User: The target is the halobacterial output domain-containing protein from Halogeometricum, possibly just one domain of it.

Target sequence: MVTSANSSSVTADADEAISLAVVEAVSVAADTPVLELPPLYDAIDPDVLDELFAGRQAAERITFRYAGHLVTVHGDRTIEILDVDEAQTCRST

Starting nanobody, numbered sequentially along the chain: EVQLVESGGGLVKPGGSLRLSCAASGFTFRLYNMAWFRQAPGKEREFVSAIRYKGGTYYVDSVKGRFTISRDNAKNSLYLQMNSLRAEDTAVYYCAATVSKSLPESEFQYWGQGTLVTVSS

Expert: All structures and binding effects here are computed predictions, with no experimental measurement behind them.

User: If we make the binder swaps Tyr53→Pro and Val99→Ile, does it hold onto the target any differently?

Expert: Yes, its predicted hold weakens. In the starting binder, Tyr53 in CDR2 hydrogen-bonds to target Asp45 and rests against Asp45 and Val48, while Val99 in CDR3 meets target Ile44 and Ile62. The mutant cannot be placed reliably, so its contacts are unknown. Proline lacks tyrosine's aromatic ring and hydroxyl, a plausible cost, but either swap could be responsible.

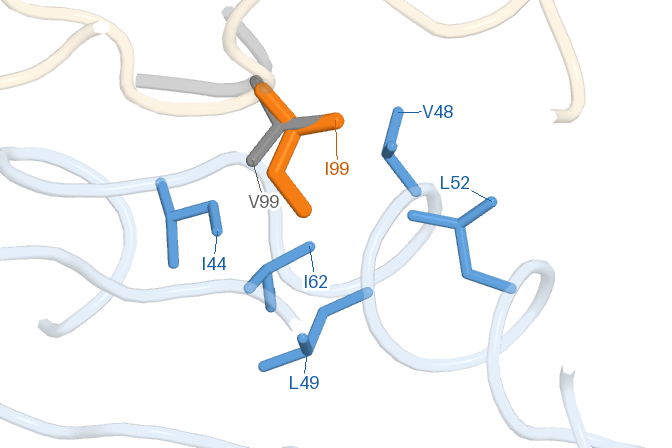
Val99→Ile is shown with target Ile44, Val48, Leu52 and Ile62, with the old side chain gray, the new one orange and target residues blue. Dashes in these pictures mark polar contacts in a single prediction; the text follows the consensus of the predictions, so the two can differ.

User: Would Leu31→Val with Val99→Tyr be a step backward?

Expert: Yes, predicted binding worsens sharply. Binder Leu31 in CDR1 normally lies against target Val48, Glu51 and Leu52. Valine may fall short of that patch, and tyrosine may crowd the space beside target Ile44 and Ile62, but no dependable model of the complex emerges to check either idea.

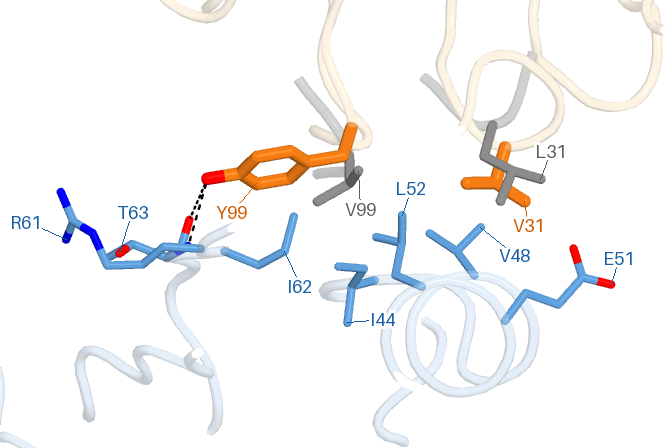
Leu31→Val and Val99→Tyr appear among target Ile44, Val48, Leu52 and Ile62.

User: Is binding impaired by Leu31→Arg with Tyr110→Asn?

Expert: Yes, it is predicted to be impaired, and the starting design remains the incumbent. Arginine brings a charge to leucine's largely nonpolar patch, while binder Tyr110 in CDR3 only grazes target Glu60 and Arg61 to begin with. That casts suspicion on the arginine, though the mutant's placement is uncertain.

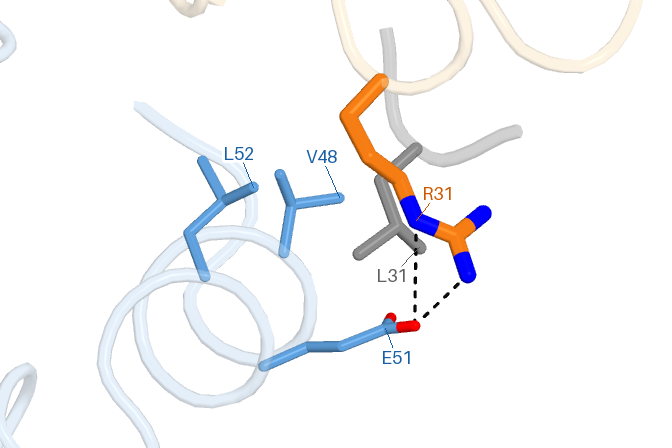
Leu31→Arg is shown beside target Val48, Glu51 and Leu52.

User: Is Tyr32→Trp with Lys101→Arg an improvement over the incumbent?

Expert: Yes, a predicted improvement, and both swaps carry forward. In CDR1, Tyr32 only brushes target Leu52, Glu60 and Ile62, whereas the larger tryptophan hydrogen-bonds to Glu60 and leans on Ile62. In CDR3, Arg101 keeps lysine's hydrogen bond to target Tyr41 and its backbone pairing with Ala43. It adds a bond to Tyr41's backbone and trades contact with Asp42 for Ile44. Either swap, or both, may supply the gain.

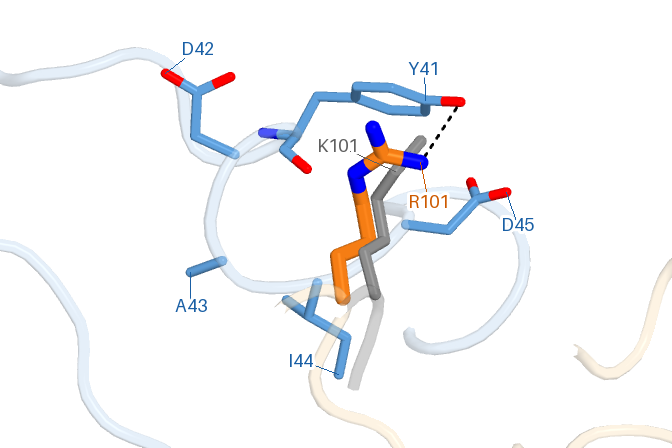
Lys101→Arg is shown along target Tyr41 through Asp45.

User: If we swap in Thr28→Tyr, does the binder's hold change?

Expert: Yes, its modelled hold loosens. Thr28 in CDR1 hydrogen-bonds to target Glu60 through both backbone and side chain, and touches Leu52. Tyrosine keeps only the Leu52 contact. Its hydroxyl probably sits too far from the backbone to stand in for threonine's.

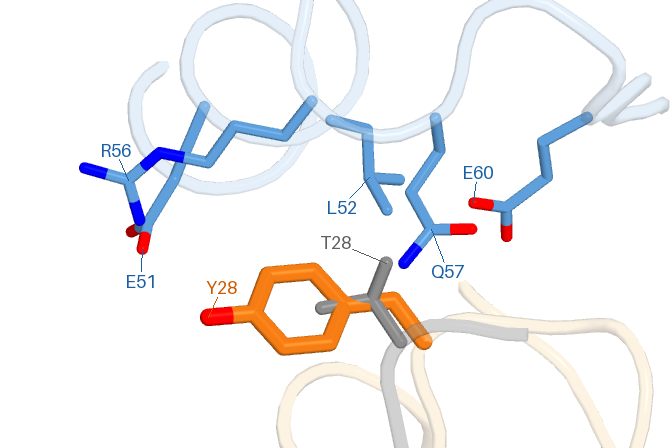
Thr28→Tyr appears near target Leu52, Gln57 and Glu60.

User: Would Ser106→Tyr with Tyr110→Asn set the binder back?

Expert: No, it is a predicted step forward and becomes the incumbent. Ser106 in CDR3 has no lasting contact, but Tyr106 lies against target Arg65 and hydrogen-bonds to it through the binder's backbone. Aromatic rings often pair well with arginine. Binder Asn110 gives up the bond that Tyr110 by now makes to target Arg61's backbone. The Arg65 contact may outweigh that loss, though neither swap is tried alone.

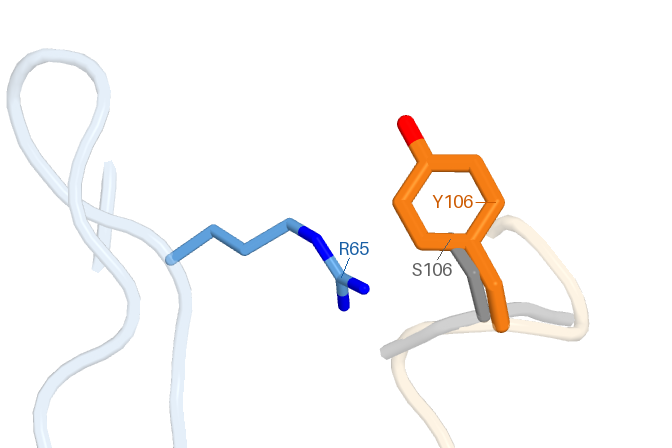
Ser106→Tyr is shown with target Arg65.

User: Do Arg30→Ser and Gln109→Trp impair binding?

Expert: Yes, severely, by prediction. Arg30 in CDR1 forms a salt bridge with target Glu51. Gln109 in CDR3 hydrogen-bonds to the backbone of target Arg61 and Thr63 and rests on Ile62. Neither replacement keeps a steady contact. Binder Phe108 now touches target Thr63, but binder Trp32 loses its bond to Glu60 and Tyr106 no longer lies against Arg65, suggesting a wider disturbance.

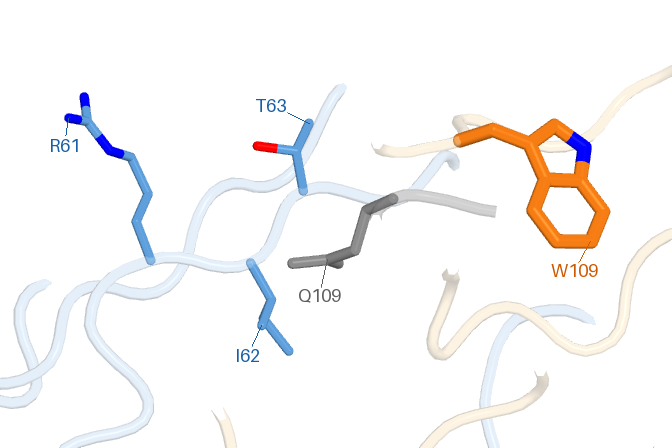
Gln109→Trp is shown beside target Arg61, Ile62 and Thr63.

User: Does Gln109→Val alone improve on the incumbent?

Expert: No, it is a large step backward in predicted binding. Valine only skims target Thr63, and its side chain cannot make glutamine's hydrogen bonds to the target backbone. Binder Ser100 also loses its bond to target Ala43's backbone. This lone swap points to glutamine's reach and amide group as important.

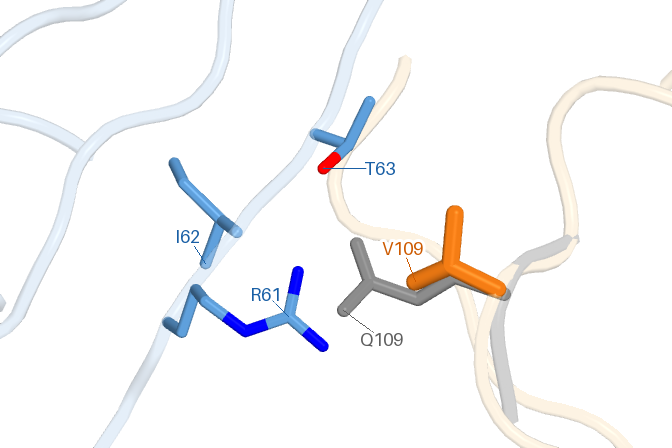
Gln109→Val appears with target Arg61, Ile62 and Thr63.

User: With Arg101→Asn and Tyr106→Asp, does the binder hold on any differently?

Expert: Yes, it is expected to hold less well. Asn101 keeps the bonds to the backbone of target Tyr41 and Ala43 and still touches Ile44, but no longer nestles against Tyr41 or Ala43. Asp106 exchanges tyrosine's contacts for a salt bridge to target Arg65, and binder Glu107 forms one too, while Ser100's bond disappears. The new charge pairs apparently do not repay the losses.

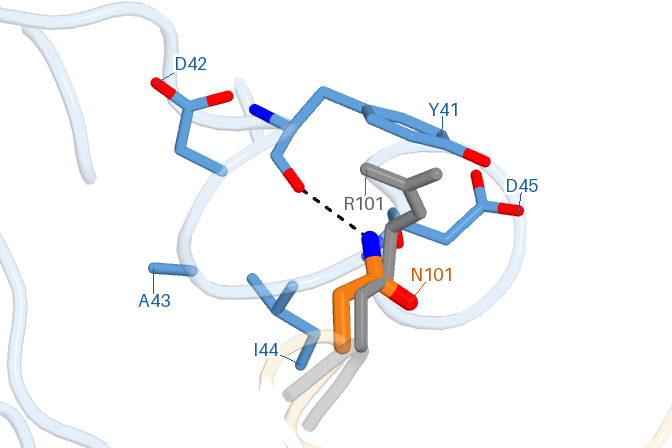
Arg101→Asn is shown near target Tyr41, Ala43 and Ile44.

User: Would Thr28→Ile with Arg101→Lys be a step backward?

Expert: Yes, computed binding worsens. Ile28 touches target Leu52 but loses threonine's bonds to Glu60, and binder Trp32 lets go of Glu60 as well. Lys101 preserves arginine's contacts, so position 28 is the likelier cause, consistent with the earlier tyrosine there.

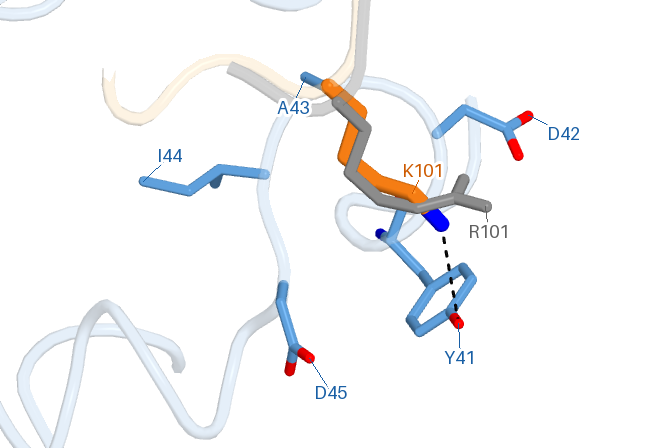
Arg101→Lys appears along target Tyr41 through Asp45.

User: Is binding impaired by Leu31→Phe with Arg101→Tyr?

Expert: Yes, heavily impaired in the prediction. Phe31 meets the same target residues as leucine, but neighbouring Arg30 loses its salt bridge to target Glu51. Tyr101 stays paired with target Ala43 while losing Tyr41 and Ile44, and binder Ser100's bond goes too. The rigid rings may fit poorly at both sites, though their effects cannot be separated.

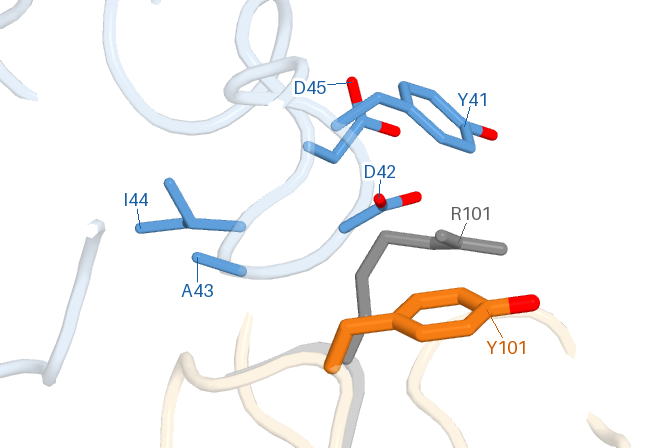
Arg101→Tyr is shown with target Tyr41, Ala43 and Ile44.

User: Is Val99→Ile with Gln109→Asp better than the incumbent?

Expert: No, it is a predicted step backward. Ile99 keeps target Ile44 and Ile62 and also reaches Val48 and Leu52. Asp109, shorter than glutamine and lacking its hydrogen-bond donor, loses the backbone bonds and merely grazes target Thr63. That loss probably dominates, leaving the value of isoleucine's extra reach unsettled.

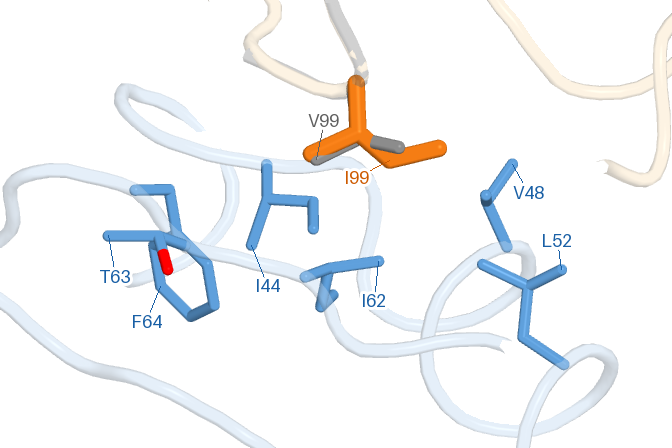
Val99→Ile appears among target Ile44, Val48, Leu52 and Ile62.

User: If we swap in Arg101→His and Gln109→Tyr, does the hold change?

Expert: Yes, the predicted hold is far weaker. His101 stays well engaged, bonding to the backbone of target Tyr41, Ala43 and Asp45. Tyr109, however, makes no stable contact. Binder Tyr106 also stops resting on target Arg65, although binder Glu107 gains a salt bridge there. Losing Gln109 is again the likeliest explanation.

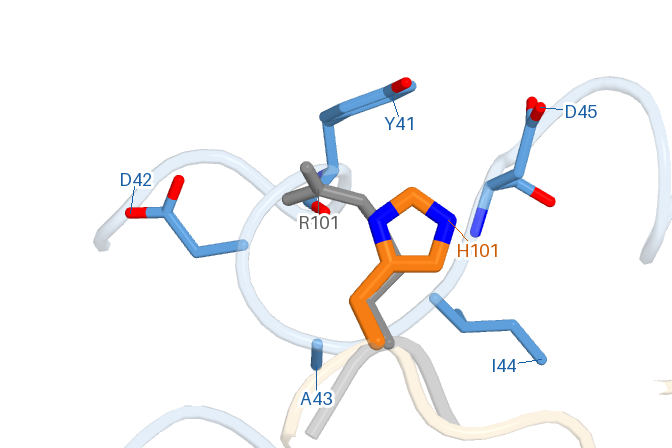
Arg101→His is shown along target Tyr41 through Asp45.

User: Would Pro104→Glu be a step backward?

Expert: No, a step forward in predicted binding, and this mutant becomes the incumbent. Neither residue at this CDR3 position steadily touches the target, so its contacts do not explain the gain. Removing proline's backbone constraint might help the loop settle, or the added charge might matter.

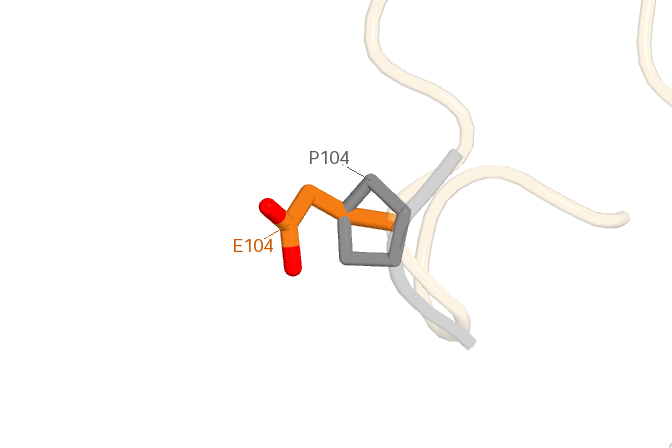
Pro104→Glu is shown with no target residue close enough to draw.

User: Is binding impaired by Arg101→Leu with Ser102→Gly?

Expert: Yes, modelled binding is impaired. Leu101 keeps target Ala43 and Ile44 but loses Tyr41, having no polar tip to bond with it. Gly102 brushes Ala43 just as serine does, yet may loosen the loop. Binder Ser100 also loses its bond to target Ala43, and binder Glu107 stops touching target Arg65 and bonding to its backbone.

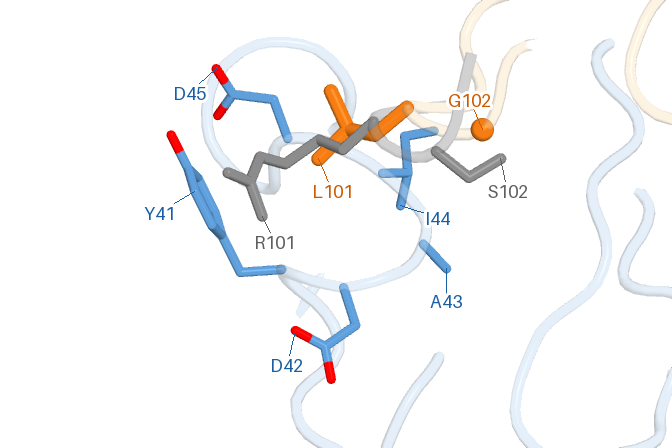
Arg101→Leu and Ser102→Gly appear beside target Tyr41, Ala43 and Ile44.

User: Is Val99→Lys an improvement over the incumbent?

Expert: No, it is a major predicted setback. Valine sits against the nonpolar target residues Ile44 and Ile62, where burying a long, charged side chain would probably be costly. The mutant has no trustworthy bound arrangement, so this remains an inference.

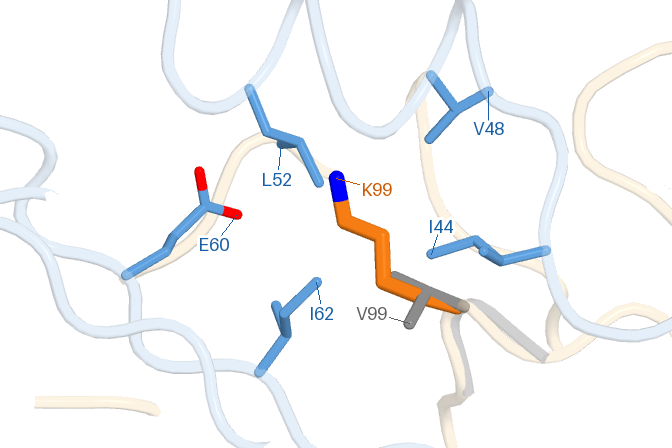
Val99→Lys is laid onto the earlier design's pose, near target Ile44, Val48, Leu52 and Ile62.

User: Do Leu31→Tyr and Arg101→Lys change how the binder holds on?

Expert: Yes, its computed hold weakens. Tyr31 keeps target Val48 and Leu52 but loses Glu51, and binder Arg30's salt bridge to Glu51 breaks. Lys101 again retains arginine's contacts and even adds to them, making the ring at position 31 the stronger suspect.

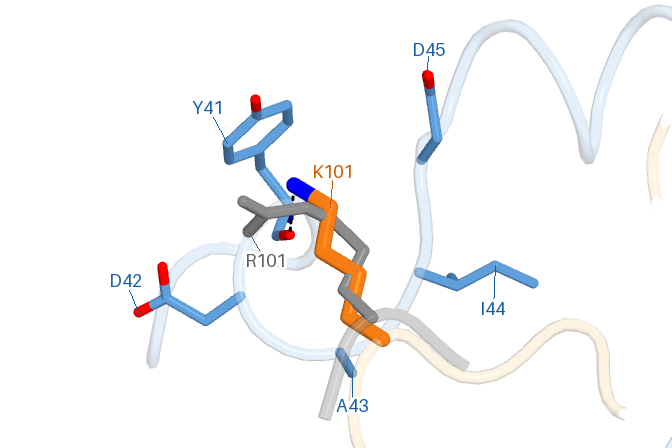
Arg101→Lys is shown with target Tyr41, Asp42, Ala43 and Ile44.

User: Would Leu31→His set the binder back?

Expert: Yes, predicted binding worsens. Histidine still meets target Val48, Glu51 and Leu52, but binder Arg30 loses its salt bridge, as it does in the Phe31 and Tyr31 mutants. A ring here seems to disturb its neighbour, and histidine is also more polar than leucine.

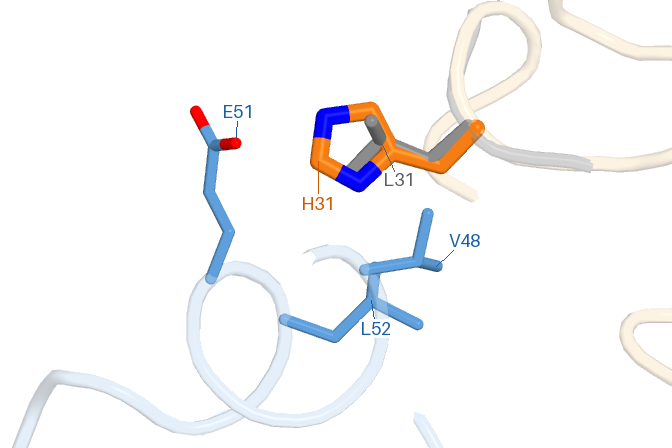
Leu31→His appears beside target Val48, Glu51 and Leu52.

User: Which design comes out best overall?

Expert: The incumbent carrying Tyr32→Trp, Lys101→Arg, Pro104→Glu, Ser106→Tyr and Tyr110→Asn. It is predicted to bind far better than the start, with a confidently modelled interface.

Its sequence: EVQLVESGGGLVKPGGSLRLSCAASGFTFRLWNMAWFRQAPGKEREFVSAIRYKGGTYYVDSVKGRFTISRDNAKNSLYLQMNSLRAEDTAVYYCAATVSRSLEEYEFQNWGQGTLVTVSS

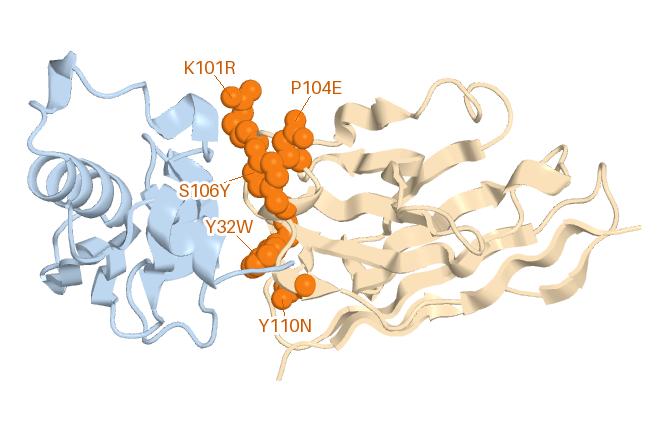
The whole final complex shows the target in pale blue and the binder in pale orange, with side chains that differ from the start as orange spheres.

User: What does this target want from a binder?

Expert: The predictions favor modest aliphatic side chains on its nonpolar surface: binder Leu31 against target Val48 and Leu52, and binder Val99 against target Ile44 and Ile62. Around these they favor well-placed polar groups. Binder Thr28 and Trp32 bond to target Glu60, binder Arg30 pairs with target Glu51, and binder Tyr53 bonds to target Asp45.

They also favor hydrogen bonds from CDR3 to the target's backbone. The clearest case is the amide of binder Gln109 at target Arg61 and Thr63. Binder Ser100 and the long Arg101 serve target Ala43 and Tyr41, though lysine at 101 makes similar contacts. An aromatic residue at binder position 106 beside target Arg65 accompanies a gain, and glutamate is preferred to proline at 104 without any steady contact.

The predictions argue against replacing binder Gln109 or Thr28, putting a ring at 31, or putting a charge at 99. More tentatively, since those swaps come in pairs, they disfavor valine or arginine at 31, tyrosine at 99 and shorter or aromatic residues at 101. New salt bridges or extra packing do not rescue the mutants that give up these established contacts.